# Reading the interface of a minibinder for a PqqD family chaperone

The surface this binder covers has two parts: a sheet of β-strands, with hydrophobic side chains and acidic edges, and a neighboring group of helices. It belongs to a PqqD family peptide modification chaperone from Pontixanthobacter.

Target sequence: MSAIRKASGEFIETDVDDETIIVSLASGELFSVKETGLAIWKLIDGSRDRGQLITALSAAYSVDETEIAYDIDAFLTDAARAGLLA

Starting binder, 63 residues: MSAAARAARKNRKYPPAYFEQIEKPAYWIEKIKAKKKKKEKLTPQDLEALALLIRLERKRKKQ

Predicted starting complex, target first:
Amino acid sequence: MSAIRKASGEFIETDVDDETIIVSLASGELFSVKETGLAIWKLIDGSRDRGQLITALSAAYSVDETEIAYDIDAFLTDAARAGLLA
Amino acid sequence: MSAAARAARKNRKYPPAYFEQIEKPAYWIEKIKAKKKKKEKLTPQDLEALALLIRLERKRKKQ
Repeated sequence: MSAIRKASGEFIETDVDDETIIVSLASGELFSVKETGLAIWKLIDGSRDRGQLITALSAAYSVDETEIAYDIDAFLTDAARAGLLA
Repeated sequence: MSAAARAARKNRKYPPAYFEQIEKPAYWIEKIKAKKKKKEKLTPQDLEALALLIRLERKRKKQ
């Protein structure tokens, strides 16, 4: 499995309070990531495939990989559909 | 998704994985501008986001 990467040239992002706002350059769509979504987003740095991401967050929250894998998969699906992943 | 997976979602022991689409640029324009009121420095990313958000808000109002 190849590492997951952000499509860094396709959006701008900035941190405001406890969330990151993202603006798609292609579509002008606006997104907010926070809570566990922000933790996922920050771990997408080109160094981890899907399994490694699940393992890291499972350890961070002390929860079963099966439990958090669903949320991680849903997040990755949404981010990919928004054009934010390479 | 199985019924077991749905039940696990209801009893989650960690914060939600928020990824939400926001409809109105004005909400974010005001939040970024509020950093100046709190005497926080606006970053280059803040300024870039503001410029784009203001453009998008003007487009939305002209529809």

All structures and binding effects here are computed, and none of these binders has been made or tested. Each round mutates the template, the best binder so far, and is compared with it. Mutations always refer to the binder.

## The binder's loop, strand and helices

Round 1. What happens with P15N, in the loop before the strand, and P25M, in helix 2?

Prediction: The modelled interaction gets much weaker, with no reliable pose. In the template, Pro15 rests against target Glu35 and Tyr61 while its backbone hydrogen-bonds to target Thr36, and Pro25 touches target Leu30. Proline restricts the backbone, so either replacement may loosen a shape that suits the target.

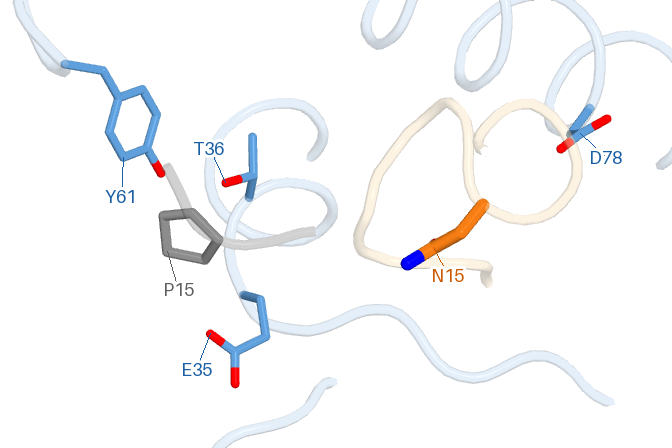
P15N laid onto the template's pose near target Glu35, Thr36 and Tyr61, with the old side chain gray, the new one orange and target residues blue. The close-ups each come from a single predicted structure, whose polar contacts are dashed; the discussion ignores those that don't recur across predictions.

Round 2. How does F19Q in the strand fare alongside I32K and L56Y in the helices?

Prediction: The calculation strongly disfavors the set and finds no dependable pose. Binder Phe19 had filled a largely hydrophobic pocket formed by target Phe31, Val33, Phe75, Asp78, Ala79, Ala82 and Leu84. Polar glutamine probably suits it poorly. Binder Ile32 only grazed the target and Leu56 touched target Gly28, but their replacements may share the blame.

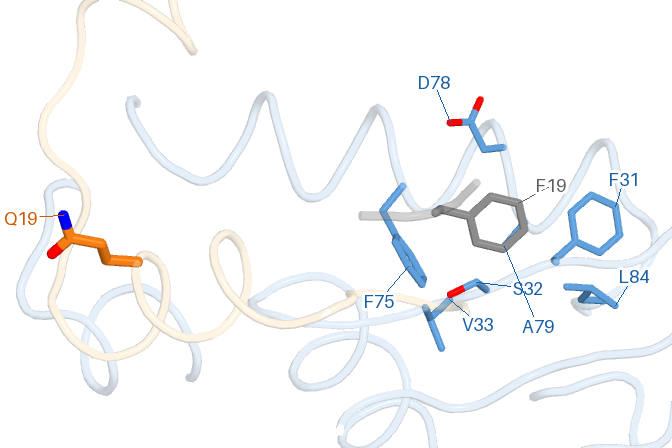
F19Q laid onto the template's pose among target Phe31, Val33, Phe75 and Leu84.

Round 3. What follows from K35R in helix 2 and A49V in helix 3?

Prediction: The pair is predicted to improve binding, and both mutations enter the template. Binder Lys35 had brushed target Asp15, and Ala49 target Ile12 and Thr14, yet neither replacement makes a steady contact. Elsewhere, binder Lys24 gains packing on target Leu30 and Trp28 on target Val23, so the benefit may be indirect.

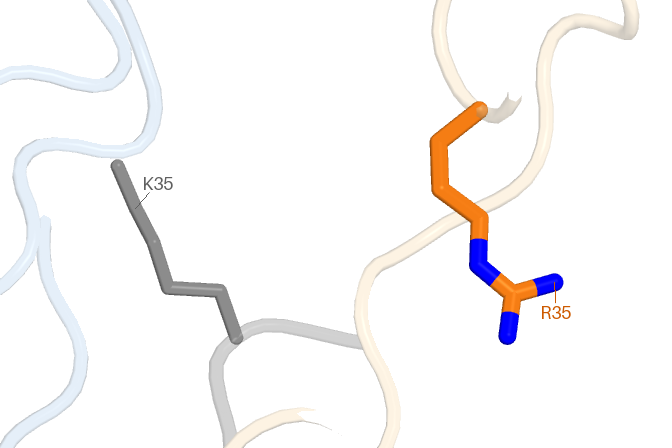
K35R, with the old binder laid onto the new pose and no target residue near enough to draw.

## Around the binder's strand

Round 4. What is the effect of Y14T in the loop, Q21R in the strand and K38R in helix 2?

Prediction: The modelled interaction weakens and the pose shifts. Binder Tyr14 lay against target Tyr61, Val63, Glu67, Ile68 and Asp71, hydrogen-bonding to Asp71. The shorter threonine reaches only Tyr61 and Val63, a loss that may outweigh the new salt bridge from binder Arg21 to target Glu29. Binder position 38 has no steady contact either way.

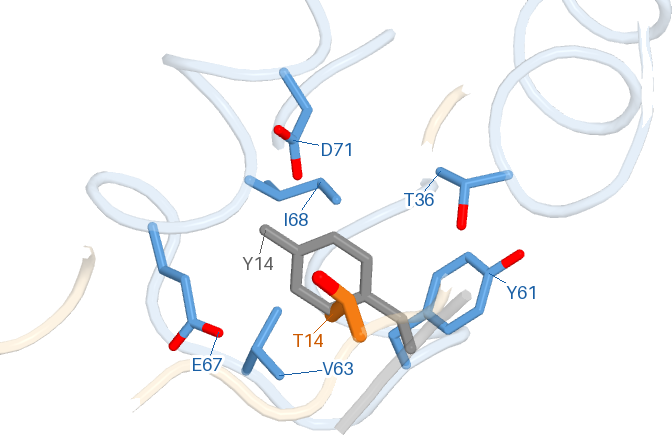
Y14T beside target Tyr61, Val63, Glu67, Ile68 and Asp71.

Round 5. How do the loop mutations K24N and K39R perform?

Prediction: Together they are predicted to impair binding. Binder Asn24 lacks the contact Lys24 made with target Leu30, and position 39 stays without a steady partner. As the pose moves, binder Trp28 leaves target Val23 and Leu30 for Glu19. Reduced hydrophobic packing is a possible cause.

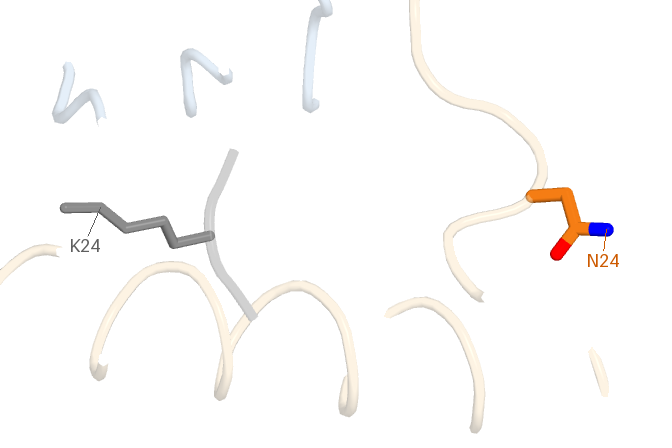
K24N, with the old binder laid onto the new pose and no target residue within drawing range.

Round 6. What do F19Y in the strand and R58P in helix 3 do?

Prediction: They are heavily disfavored by the calculation, and the pose becomes uncertain. Tyrosine adds a hydroxyl to the ring that sat in the hydrophobic pocket, where it may lack room or a partner. Proline removes binder Arg58's salt bridge to target Glu19 and tends to break helices. Either could be responsible.

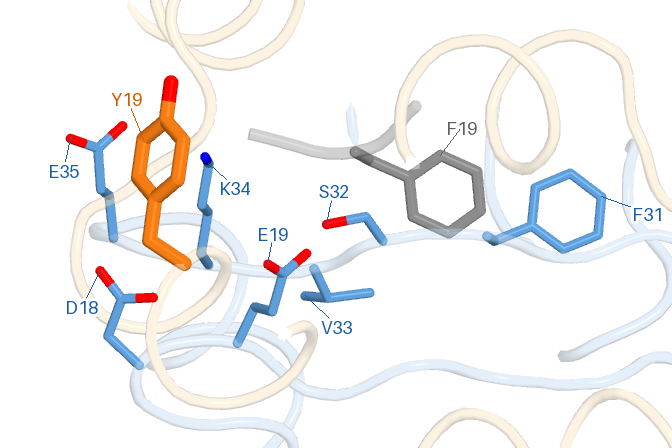
F19Y laid onto the template's pose, with target Phe31, Ser32, Val33 and Lys34 among the residues drawn.

Round 7. What comes of P16N in the loop with Q21K in the strand?

Prediction: Modelled binding gets weaker. Binder Asn16 keeps the backbone hydrogen bond to target Thr36, and Lys21 retains target Phe31 while adding a salt bridge to target Glu29. However, the pose shifts, binder Lys24 loses target Leu30, and Trp28 loses target Val23 and Leu30. As in round 4, a new charge pair does not guarantee a predicted gain.

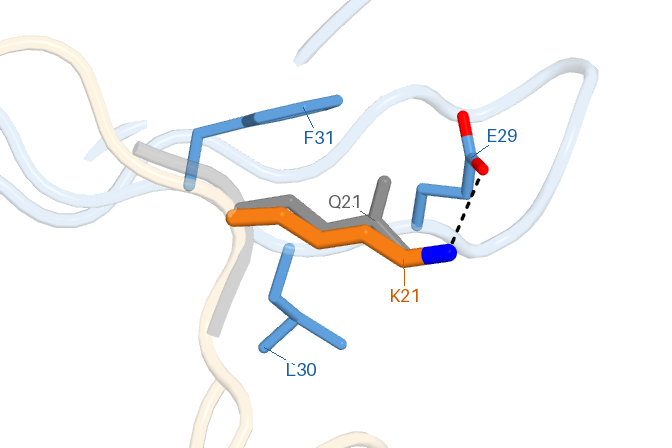
Q21K beside target Glu29, Leu30 and Phe31.

Round 8. How does the strand respond to F19V and E20D?

Prediction: The calculation disfavors this pair. Binder Val19 still touches target Phe31, Phe75, Asp78 and Ala79 but misses Val33, Ala82 and Leu84, suggesting that it is too small for the pocket. Binder Asp20 preserves the backbone hydrogen bond to target Ser32, while that between binder Pro16 and target Thr36 disappears.

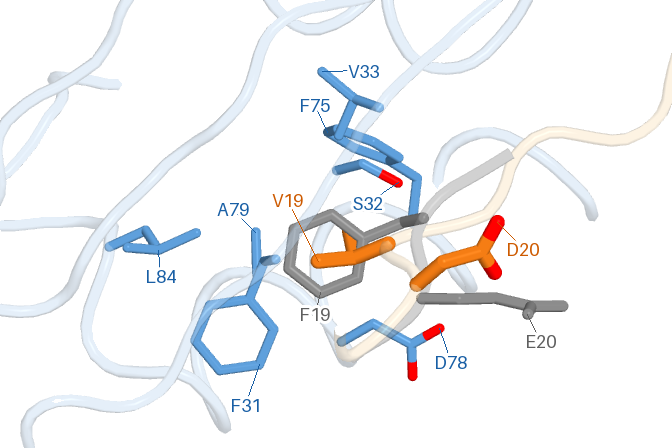
F19V and E20D near target Phe31, Ser32, Val33 and Phe75.

## The binder's helices over the target's sheet

Round 9. What results from Q21D in the strand, W28Y in helix 2 and L52A in helix 3?

Prediction: The modelled interaction gets stronger, and the template takes on all three. In a shifted pose, binder Tyr28 packs against target Val16, Glu19 and Ile21 and hydrogen-bonds to Glu19, whereas Trp28 had covered target Val23 and Leu30. Binder Ala52 now meets that hydrophobic pair, although Leu52 had no steady contact, and Asp21 remains on target Phe31. A smaller residue may let helix 3 settle closer, but no single mutation can claim the gain.

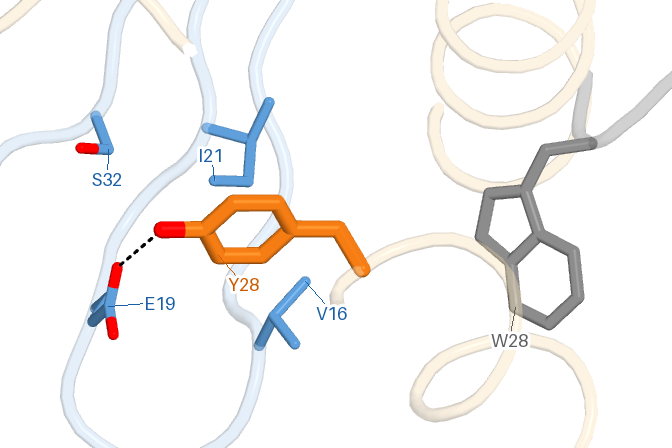
W28Y near target Val16, Glu19 and Ile21, with the old binder laid onto the new pose.

Round 10. What happens when the same positions receive D21Q, Y28W and A52K?

Prediction: This combination is predicted to impair binding severely. Binder Gln21 gains a hydrogen bond to target Glu29. Trp28 returns to target Val23 and Leu30 and bonds to the target's Gly28 backbone, giving up Glu19. Binder Lys52 finds no steady contact. An earlier template carried both Gln21 and Trp28, which casts suspicion on the long, charged lysine replacing an alanine that faced a hydrophobic patch.

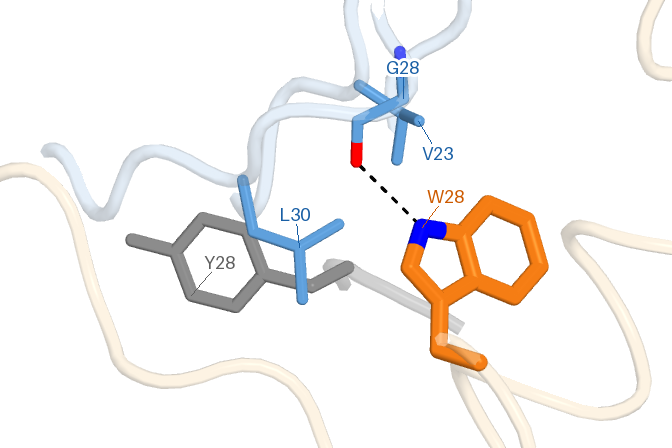
Y28W near target Val23, Gly28 and Leu30, with the old binder laid onto the new pose.

## The loops and helices on either side of the strand

Round 11. How do Y14T and I22V, in the loops flanking the strand, fare together?

Prediction: They are disfavored by the calculation. Binder Thr14 hydrogen-bonds to target Asp71 but packs only on Val63, and binder Pro16 loses its backbone bond to target Thr36. Binder Val22 keeps target Leu30 and Phe31 but loses Ile21. The Asp71 bond alone seems a poor substitute for tyrosine's broad coverage.

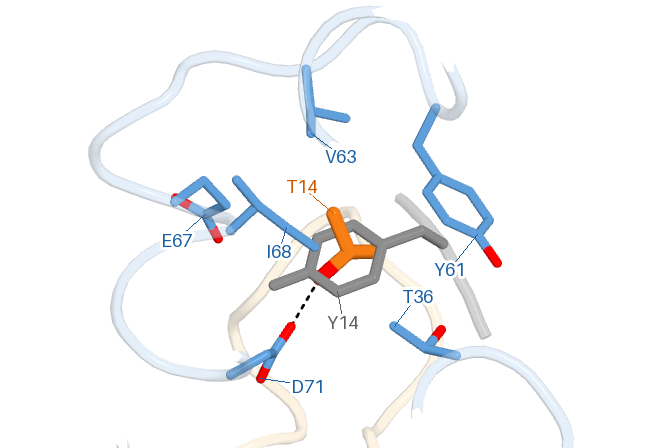
Y14T with target Thr36, Val63 and Asp71 among its neighbors.

Round 12. What is expected of K13E in the loop, with Y28I and L53Y in the helices?

Prediction: Modelled binding weakens sharply, leaving no trustworthy pose. Binder Lys13 had skimmed target Val63 and Glu67, and Glu67 could repel a glutamate. Binder Ile28 cannot supply tyrosine's hydrogen bond to target Glu19, and Tyr53 brings extra bulk where leucine met target Leu30. These possible causes cannot be separated.

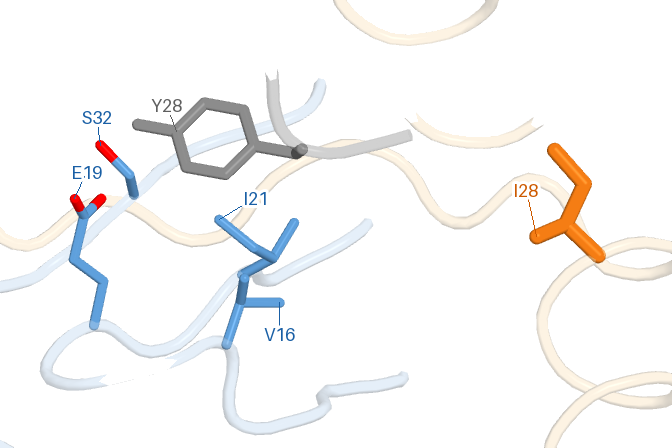
Y28I laid onto the template's pose near target Val16, Glu19 and Ile21.

Round 13. What does Y14T do when paired with L56I in helix 3?

Prediction: The pair is predicted to impair binding. Binder Thr14 retains only target Tyr61, with neither of tyrosine's hydrogen bonds, to target Asp71 and the Glu67 backbone. Binder Ile56 adds target Gly28 to its Leu30 contact, but Ala52 loses target Leu30 and Val49 loses target Val23. Both ends of the interface may contribute.

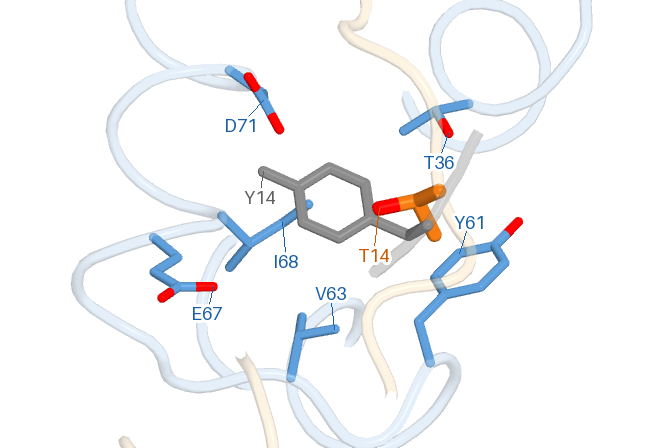
Y14T near target Tyr61, Glu67 and Asp71.

Round 14. How does the calculation treat I32L in helix 2 and K39R in the following loop?

Prediction: It disfavors them. Binder Leu32 touches target Val16 just as isoleucine did, and Arg39 makes no steady contact. Hydrogen bonds even appear from binder Tyr27 to target Asp17 and from binder Gln45 to the target's Glu13 backbone. The contacts do not explain this result.

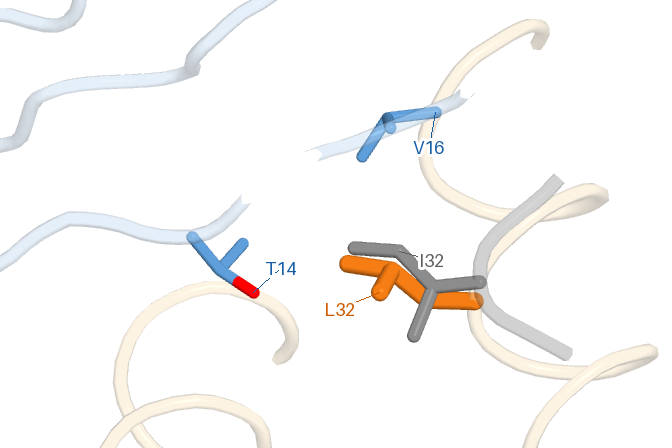
I32L beside target Thr14 and Val16.

Round 15. What follows from Y14R in the loop and Y28M in helix 2?

Prediction: The modelled interaction becomes far weaker, and no convincing pose emerges. Both binder tyrosines had combined ring packing with a hydrogen bond to an acid, target Asp71 for Tyr14 and target Glu19 for Tyr28. Flexible arginine and methionine probably cannot reproduce that fit, even though arginine's charge complements the nearby acids.

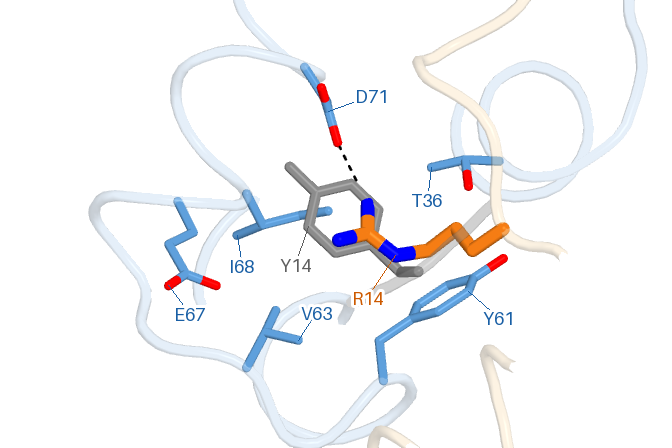
Y14R laid onto the template's pose near target Tyr61, Glu67 and Asp71.

## The margins of the interface

Round 16. What is the effect of the loop mutations R12M and I22V?

Prediction: The calculation favors the pair, and both join the template. Binder Met12 gives up arginine's salt bridge to target Asp71 and has no steady contact. Binder Val22 keeps isoleucine's packing on target Ile21, Leu30 and Phe31 and its backbone bond to Leu30. The contacts offer no clear reason for the gain, though the result suggests that I22V was not the main liability in round 11.

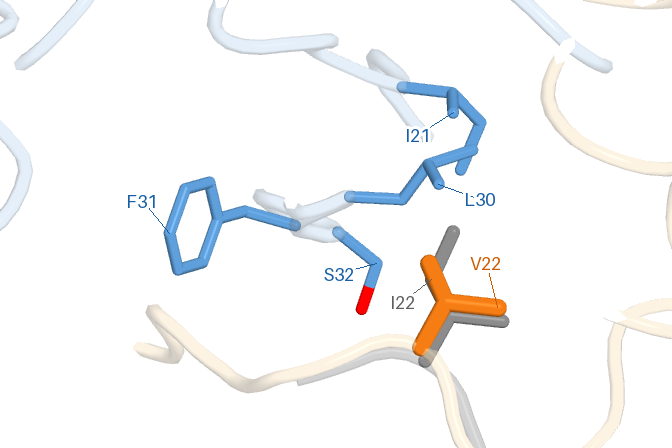
I22V beside target Ile21, Leu30, Phe31 and Ser32.

Round 17. How do M1E at the N-terminus and D46E in helix 3 fare?

Prediction: They are predicted to impair binding. Binder position 1 has no steady contact before or after. Binder Asp46 had hydrogen-bonded to target Thr14, which the longer glutamate only grazes. Binder Val49 and Ala52 also lose target Val23 and Leu30, respectively, so the shorter acid may help seat helix 3.

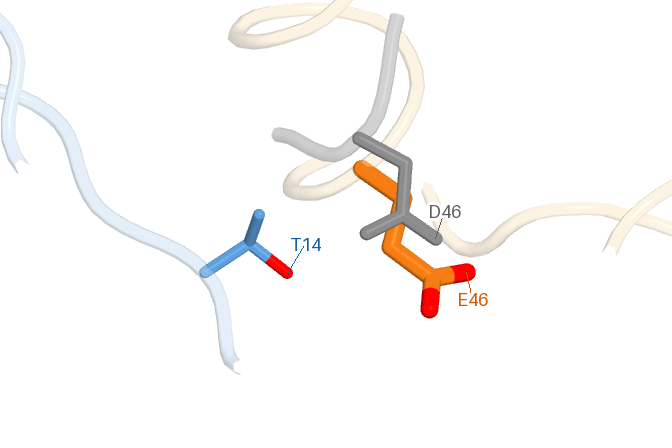
D46E next to target Thr14.

Round 18. What happens when M1E accompanies Y14T?

Prediction: The modelled interaction gets weaker. Binder Glu1 again has no steady partner. Thr14 touches target Tyr61 and Val63 but loses Glu67, Ile68 and Asp71, along with tyrosine's hydrogen bonds. That loss is the likelier cause, although M1E is never tried alone.

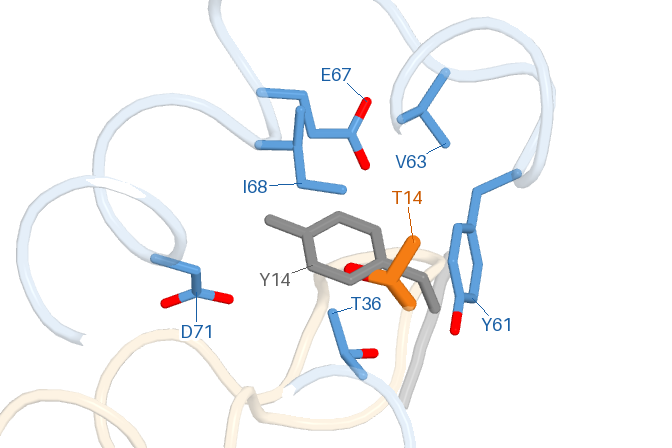
Y14T facing target Tyr61, Val63, Ile68 and Asp71.

Round 19. What comes of Y14T together with E57Y in helix 3?

Prediction: The calculation strongly disfavors them and gives no reliable pose. Binder Glu57 had no steady target contact, while Tyr14 had covered the target's helical patch. The drop is larger than in the other Y14T rounds, so Tyr57 may add a problem that the contacts do not reveal.

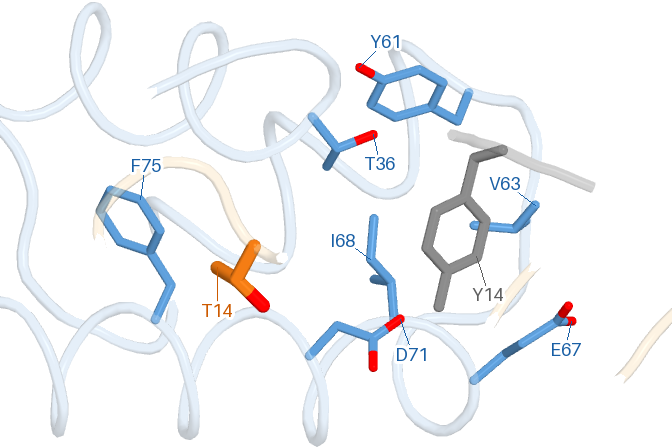
Y14T laid onto the template's pose near target Tyr61, Val63, Glu67 and Asp71.

## What this target wants from a binder

The best design comes from round 16 and carries R12M, Q21D, I22V, W28Y, K35R, A49V and L52A. It is predicted to bind far better than the starting binder, with a confidently modelled interface.

Final sequence: MSAAARAARKNMKYPPAYFEDVEKPAYYIEKIKARKKKKEKLTPQDLEVLAALIRLERKRKKQ

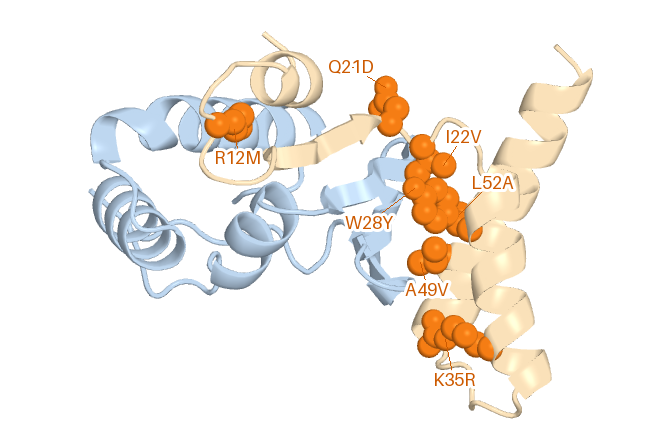
The final complex, with the target pale blue, the binder pale orange and side chains that differ from the start as orange spheres.

Toward the target's helices, the predictions favor two aromatic anchors on the binder. Phe19 fills the pocket around target Phe31, Val33, Phe75 and Leu84, and Tyr14 spans target Tyr61 to Asp71 with both packing and hydrogen bonds. Every variant replacing either is disfavored, though each also carries other mutations. Binder Pro15, Pro16, Glu20 and Val22 hold the extended segment in register through backbone bonds to target Thr36, Ser32 and Leu30.

Over the sheet, the predictions favor binder Tyr28 reaching target Glu19, compact hydrophobic Val49 and Ala52 against target Val23, and leucines 53 and 56 against target Leu30. Polar contacts line the rim: binder Asp46 with target Thr14, Lys31 with target Asp17, and Arg35 with the target's Asp15 backbone.

The calculations argue against shrinking the anchors or making them more polar, replacing the loop prolines, and putting a long, charged side chain at binder position 52. They give little support to adding salt bridges at the rim when hydrophobic packing is lost along the way.